# Antibody Fv variants against a bAvd family protein

The starting design is an antibody Fv set against a mostly helical face of its target, a diversity-generating retroelement protein of the bAvd family from Bacteroidota. All structures and binding outcomes here are computational estimates, and none has been measured.

Target sequence: MRNFRAWDIYTDGMEFVKDIYLLTKELPKEEIYGLSSQIRRAVISIVNNMAEGAAKSSSKDFNRFLEMSLGSAFEVETLLKIIQDLDYGDTETIRQLIEKVKSLERRINAFIQKIKKEDINV

Starting design: VH: QVQLVQSGAEVKKPGASVKVSCKAFGYTFTSYYIHWVRQAPGQGLEWVGWIFPGAGSTRYAQKFQGRVTMTRDTSISTAYMELSRLRSDDTAVYYCARGPYDNILGPDSWGQGTMVTVSS VL: DIQMTQSPSSVSASVGDRVTIACQASQYVEVALNWYQQRPGKAPQLLIYAADDLQSGVPSRFSGSGSGTDFTLTINSLQPEDFATYYCQQGIESPRTFGGGTKLEIK

Co-folded model of the target and the binder:
Amino acid sequence: MRNFRAWDIYTDGMEFVKDIYLLTKELPKEEIYGLSSQIRRAVISIVNNMAEGAAKSSSKDFNRFLEMSLGSAFEVETLLKIIQDLDYGDTETIRQLIEKVKSLERRINAFIQKIKKEDINV
Amino acid sequence: QVQLVQSGAEVKKPGASVKVSCKAFGYTFTSYYIHWVRQAPGQGLEWVGWIFPGAGSTRYAQKFQGRVTMTRDTSISTAYMELSRLRSDDTAVYYCARGPYDNILGPDSWGQGTMVTVSS
Amino acid sequence: DIQMTQSPSSVSASVGDRVTIACQASQYVEVALNWYQQRPGKAPQLLIYAADDLQSGVPSRFSGSGSGTDFTLTINSLQPEDFATYYCQQGIESPRTFGGGTKLEIK
Repeated sequence: MRNFRAWDIYTDGMEFVKDIYLLTKELPKEEIYGLSSQIRRAVISIVNNMAEGAAKSSSKDFNRFLEMSLGSAFEVETLLKIIQDLDYGDTETIRQLIEKVKSLERRINAFIQKIKKEDINV
Repeated sequence: QVQLVQSGAEVKKPGASVKVSCKAFGYTFTSYYIHWVRQAPGQGLEWVGWIFPGAGSTRYAQKFQGRVTMTRDTSISTAYMELSRLRSDDTAVYYCARGPYDNILGPDSWGQGTMVTVSS
Repeated sequence: DIQMTQSPSSVSASVGDRVTIACQASQYVEVALNWYQQRPGKAPQLLIYAADDLQSGVPSRFSGSGSGTDFTLTINSLQPEDFATYYCQQGIESPRTFGGGTKLEIK
């Protein structure tokens, strides 16, 4: 029985969703259906895939959803770098968000690798 | 080689504040969490909180919320923990430890500890 | 908060003995369970992370097992340097919580 609601990667991910939503309010209104929409979808997917994976009975299925969460985190990082290159938003805020998503990526990946190792051993 | 060097022992009166420093060596300071853990004399280990130096983000245990502040200076690879409104039961050795950037790795390198004594 | 219960709180053993220490979490922590050794007057040192992975430089006489809520540290063929206090710690959520410790003493 996985208690995903209290996992640090989940709670930090939920705070990161809030951070990204606040950022997108600073983007040009022309981006409502562009960068704003894309990054909002991707950041929600980070935490949604964690939650859906936690419901899976097998470690293989759980790990597949963690891999999708990691992929969504990579997408958010890429979109943040595009936002940075376009000089949107506050430079220091974007830099800090990039560091936050990289931290999430490393933590999700470490979880993936341990579950793969455990699955092989079982 | 990873090393964390903490500031020296402190003696404080109730109601005062203390700020403990933790200077990191031998790794990329902004890539790893710094945990703060304390140990009262003859007692077990108690987690105080963490800071992620790359973004300056923090998380504190509920019992310290409102009394603890963790900061860092990335230019000198140093983390700080400040505990205010000290009471006698805050007497402990305070450790910094390089923490996991994931859920399953524990703190792998610990500072030498800083004794904080709170007495009237 | 996840409470971590260690047993026993102390154990007396002789050099060469096999010792097991149990750790139980009040909630599932998956494999996010670490073991530390603390010698008197010293900082804790990581022995085992992620339930069963040995930290670099730790002798193979140490092993960890378990997942979910029930975990065990085993020390085979005790050496004089192994007499210390051992702590488990969950790494799945904040606050990080430690077991109460197990003091391993020479008989």

Numbering runs sequentially along each chain and follows no antibody scheme. The heavy loops lie along the target helix that carries E99, S103, R106 and R107, while heavy R59 reaches across to target D8 and D12. Light CDR-L3 meets target A6, W7 and D8, CDR-L1 reaches the target's N-terminus, and the aspartates of CDR-L2 face target K114 and K117. Each step is made from the best design so far, called the reference, and is compared with it.

Step 1. Changing W to R at heavy position 50 and R to Y at heavy position 59 puts the design far behind in the prediction. In the reference, heavy W50 grazes target D8 and D12, while heavy R59 forms salt bridges with both and a hydrogen bond with target T11. The variant cannot be placed reliably, so its contacts are unknown. An arginine at a neighbouring site apparently does not make up for what is removed, though either change could be responsible.

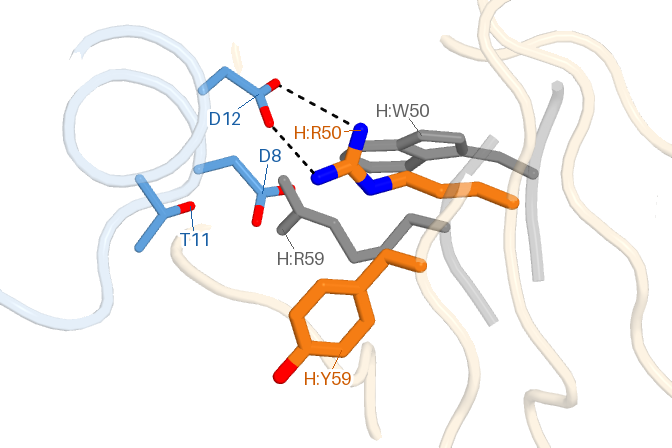
Heavy W50 to R and R59 to Y near target D8, T11 and D12, with old side chains in gray, new ones in orange and target residues in blue. The close-ups each come from a single predicted structure, whose polar contacts are dashed; the description keeps to bonds found in a majority of the models.

Step 2. With D to Y at light position 52, the design comes out behind in the prediction. Light D52 in CDR-L2 makes a salt bridge with target K114. No dependable arrangement emerges for the tyrosine variant, but replacing a small acid with a bulky neutral ring plausibly costs that charge pairing. The starting design remains the reference.

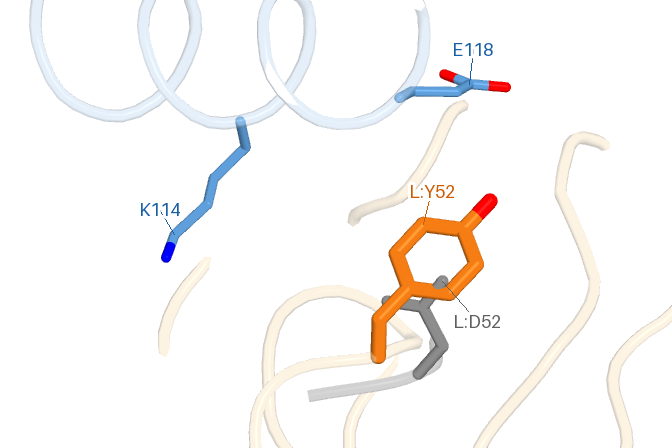
Light D52 to Y, shown with target K114 and E118.

Step 3. V to A at light position 31 and A to F at light position 32 together come out ahead in the prediction. The smaller light A31 still rests against target K114. Light A32 has no steady contact, whereas F32 lies against target F111 and K114, a surface whose ring and long lysine stem suit an aromatic partner. Heavy I104 trades target K114 for R107, and heavy S31 and Y101 gain backbone hydrogen bonds to target R106. Better filling of this patch is a likely explanation, although neither change is tested alone. Both carry forward.

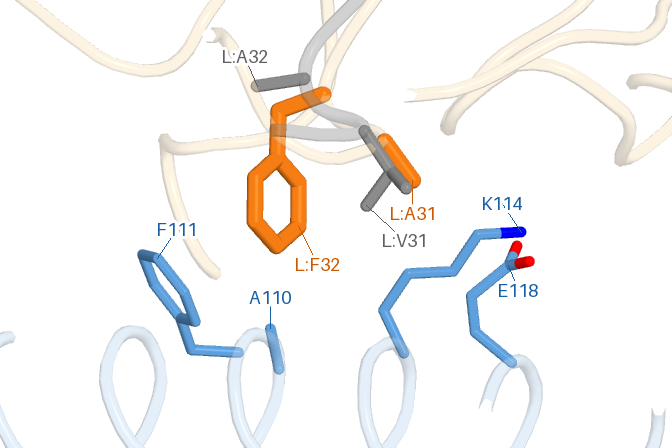
Light V31 to A and A32 to F beside target A110, F111, K114 and E118.

Step 4. A to V at heavy position 55, paired with I to E at light position 92, falls far behind the new reference in the prediction. Heavy A55 sits against target Q96 and K100. Light I92 leans on target W7 and shares a backbone hydrogen bond with target D8. The variant's placement is uncertain. A carboxylate may suit the tryptophan surface poorly, or the branched valine may crowd the helix.

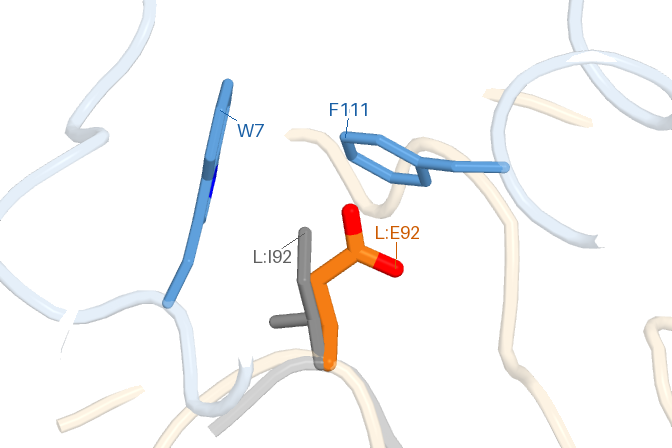
Light I92 to E, with target W7 and F111.

Step 5. The changes are A to Y at heavy position 55 and Y to F at heavy position 101, and the prediction puts them far behind. Heavy Y101 lies along target R106 and makes a backbone hydrogen bond to it, both of which phenylalanine could in principle keep. That casts some suspicion on the large ring replacing heavy A55 beside target Q96 and K100, but there is no trustworthy model of the complex to confirm it.

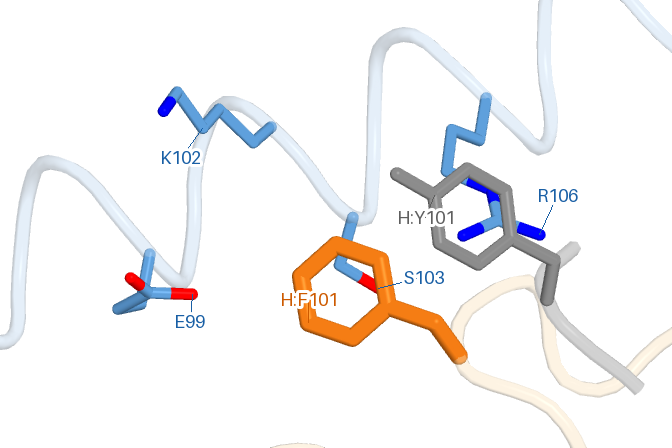
Heavy Y101 to F near target E99, K102, S103 and R106.

Step 6. W to F at heavy position 50 with E to D at light position 93 comes out far behind in the prediction. In the reference, heavy W50 rests on target D12 and light E93 on target A6. Both replacements are chemically conservative but smaller, and phenylalanine also lacks the indole's hydrogen bond donor. Lost reach may matter, though the variant settles into no clear position and the cause stays open.

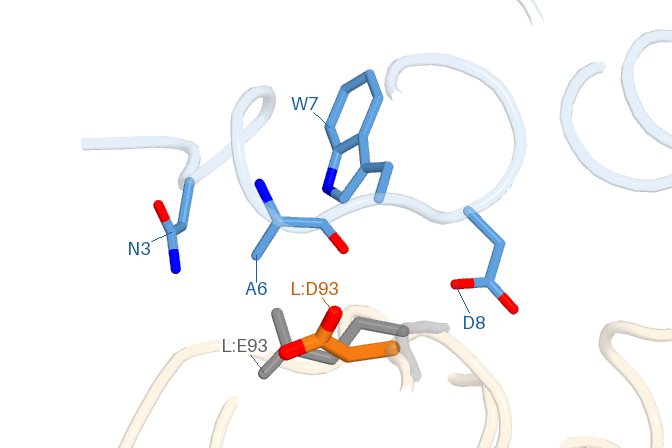
Light E93 to D, with target N3, A6, W7 and D8.

Step 7. E to D at light position 30 and E to N at light position 93 leave the design about level in the prediction. Light E30 touches target F111, whereas D30 hydrogen bonds to target W7. Light N93 keeps the contact with target A6. Heavy I104 shifts from target R107 to A110, and heavy S31 and Y101 lose their backbone hydrogen bonds to target R106. Gains and losses seem to cancel, and the step 3 design stays the reference.

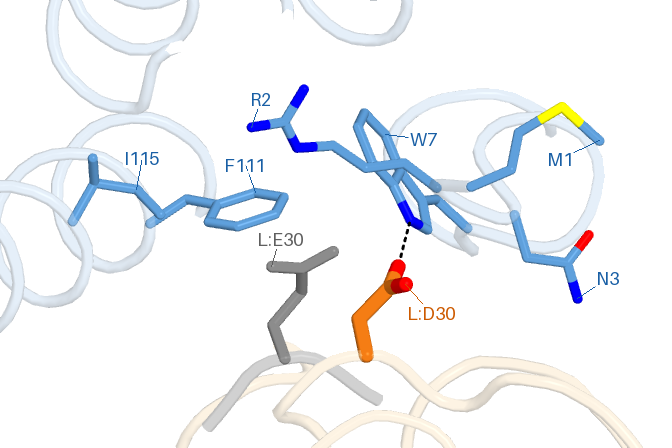
Light E30 to D among target M1, R2, N3, W7, F111 and I115.

Step 8. After R to S at heavy position 59 and Y to H at heavy position 101, the design lands far behind in the prediction. Heavy R59 in this reference forms salt bridges with target D12 and E15, which a short neutral serine cannot reproduce. Histidine also offers target R106 a smaller ring than heavy Y101 does. Either loss could contribute, but the new contacts cannot be read with confidence.

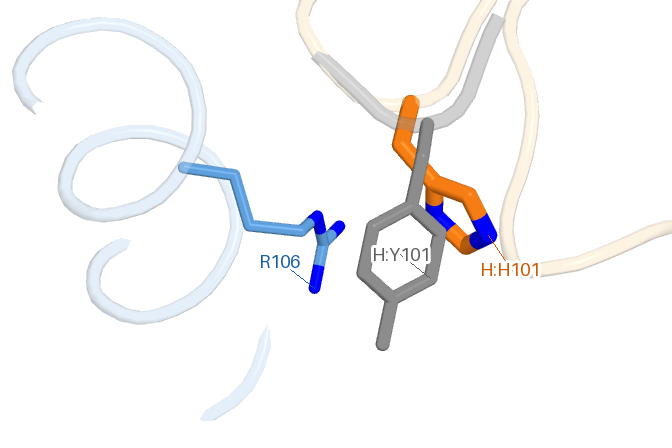
Heavy Y101 to H beside target R106.

Step 9. A single change, L to H at heavy position 105, comes out ahead in the prediction. Heavy L105 in CDR-H3 has no lasting contact with the target, and histidine only brushes target A110. Heavy D102 meanwhile loses its contact with target R107. These contacts do not explain the gain, though a more polar residue may suit the edge of the interface or the shape of the loop. Heavy H105 joins light A31 and F32 in the reference.

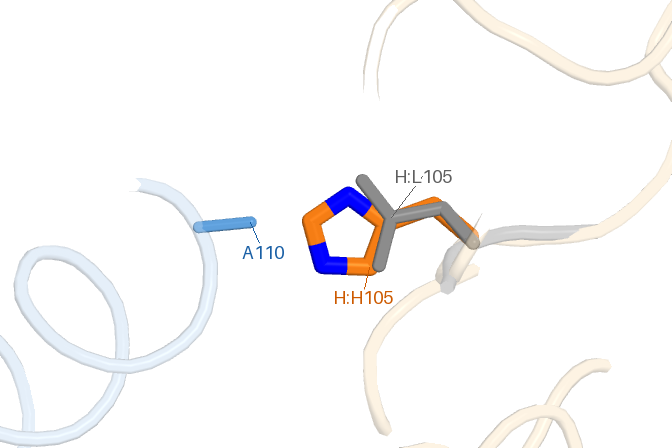
Heavy L105 to H, shown with target A110.

Step 10. For E to Q at light position 93, the prediction is essentially unchanged. Glutamine sits against target A6 just as glutamate does. The two have nearly the same shape, which suggests that the negative charge contributes little here. The reference keeps light E93.

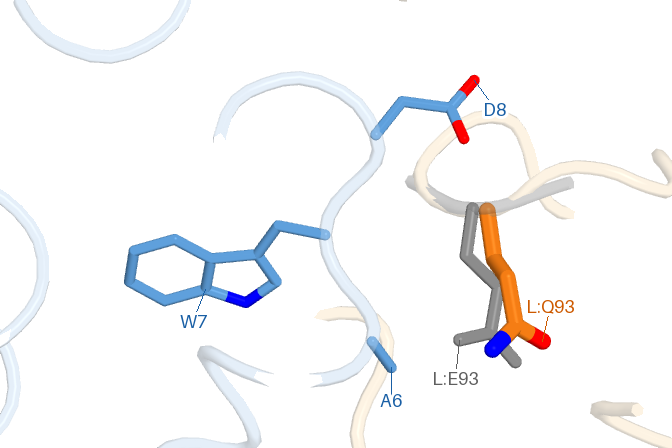
Light E93 to Q near target A6, W7 and D8.

Step 11. Y to R at heavy position 101 and D to N at heavy position 102 come out behind in the prediction. Heavy R101 preserves the tyrosine's backbone hydrogen bond and close contact with target R106, but brings positive charge next to it. Heavy N102 keeps the contact with target A110 and also touches R106. Adding a base and removing an acid beside this basic stretch probably outweighs the extra contact. Neither change is kept.

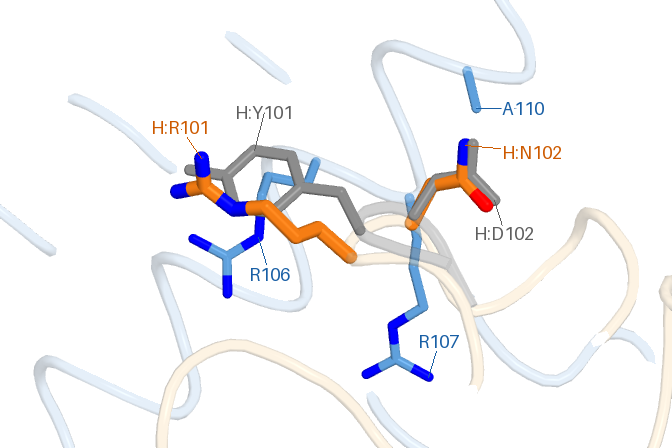
Heavy Y101 to R and D102 to N, with target R106, R107 and A110.

Step 12. Combining A to R at heavy position 55 with I to V at light position 92 leaves the design far behind in the prediction. Heavy A55 lies against target Q96 and K100, where arginine would add bulk and a charge like the lysine's. Light I92 now touches both target W7 and F111, and valine has less reach. Both explanations are inferences from the reference, since the variant has no convincing fit.

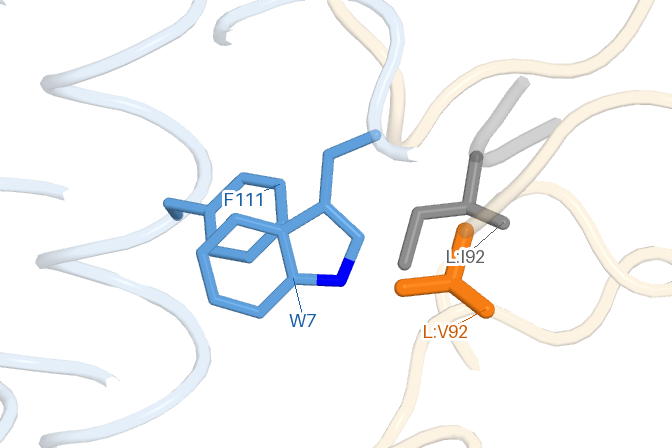
Light I92 to V beside target W7 and F111.

Step 13. Y to F at heavy position 33 and R to H at light position 96 move the design ahead in the prediction. Heavy F33 gives up the tyrosine's hydrogen bond to target S103 and only skims S103 and R107. Light H96 makes a hydrogen bond to target D8 in place of the arginine's salt bridge. The contacts alone do not account for the gain. Smaller side chains may be easier to accommodate, but their separate effects are unknown. Both enter the reference.

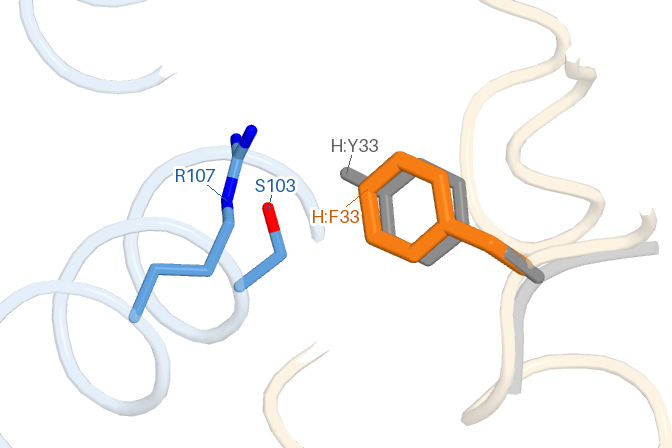
Heavy Y33 to F, with target S103 and R107.

Step 14. G to N at heavy position 54 comes out far behind in the prediction. Glycine makes only glancing contact with target Q96 and E99, whereas asparagine hydrogen bonds to target R95 and E99 and rests against the latter. Light E30 also gains a salt bridge with target R2. However, heavy F52 loses its contact with target E99, heavy A55 loses target Q96, and heavy S31 loses its backbone hydrogen bond to target R106. The added side chain seems to win its bonds by unseating its neighbours.

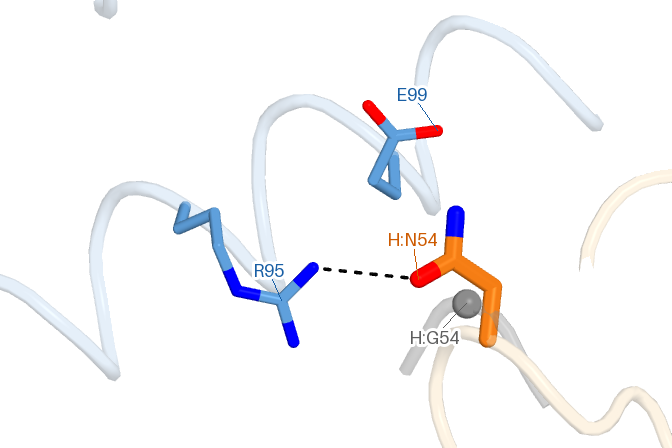
Heavy G54 to N near target R95 and E99.

Step 15. With F to I at heavy position 33 and R to L at heavy position 59, the design drops far behind in the prediction. Heavy F33 only lightly meets target S103 and R107, while heavy R59 hydrogen bonds to target T11 and pairs with D12 and E15. Leucine can supply none of those polar interactions. This is a plausible cause, but the variant's position is unresolved and the lost ring may also matter.

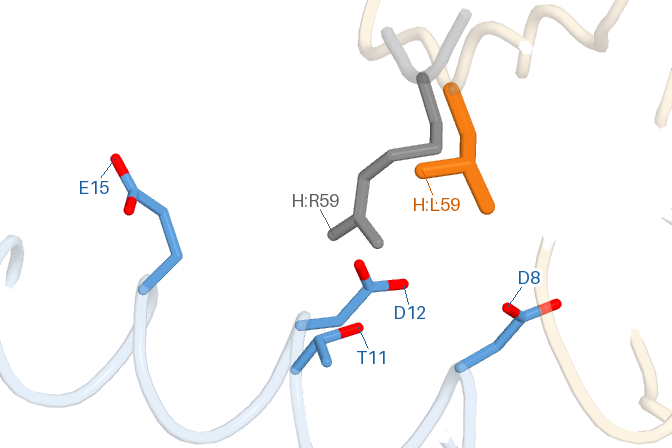
Heavy R59 to L, with target D8, T11, D12 and E15.

The best design overall is the one from step 13, which comes out far ahead of the start in the prediction. It carries heavy F33 and H105 together with light A31, F32 and H96, and its interface is modelled with confidence.

Final design: VH: QVQLVQSGAEVKKPGASVKVSCKAFGYTFTSYFIHWVRQAPGQGLEWVGWIFPGAGSTRYAQKFQGRVTMTRDTSISTAYMELSRLRSDDTAVYYCARGPYDNIHGPDSWGQGTMVTVSS VL: DIQMTQSPSSVSASVGDRVTIACQASQYVEAFLNWYQQRPGKAPQLLIYAADDLQSGVPSRFSGSGSGTDFTLTINSLQPEDFATYYCQQGIESPHTFGGGTKLEIK

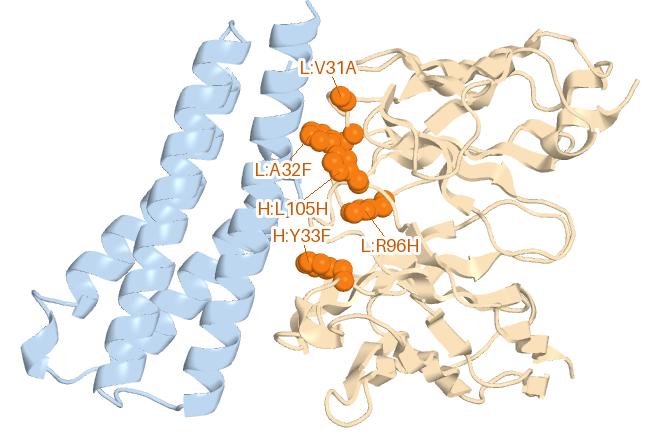
The whole final complex, with the target in pale blue, the binder in pale orange and side chains that differ from the start as orange spheres.

Against this target, the predictions favor matched charges on either side of a hydrophobic patch. Heavy R59 supplies a long basic side chain for target D12 and E15, with heavy W50 alongside at target D8 and D12. Light D52 and D53 supply acids for the target's K114 and K117 region. Between them, aromatic light F32 next to a small A31, together with aliphatic light I92 and heavy I104, covers the surface around target W7 and F111. Target D8 takes hydrogen bonds from light S94, H96 and the CDR-L3 backbone.

Along the target helix from Q96 to R106, the favored designs keep small residues at heavy 54 and 55 and aromatic ones at heavy 52 and 101. Histidine is preferred to leucine at heavy 105, and light 93 tolerates a neutral amide. The predictions argue against asparagine at heavy 54 and tyrosine in place of light D52. On the less direct evidence of paired changes, they also discourage replacing heavy W50, heavy R59 or light I92, enlarging heavy A55, and bringing positive charge close to target R106.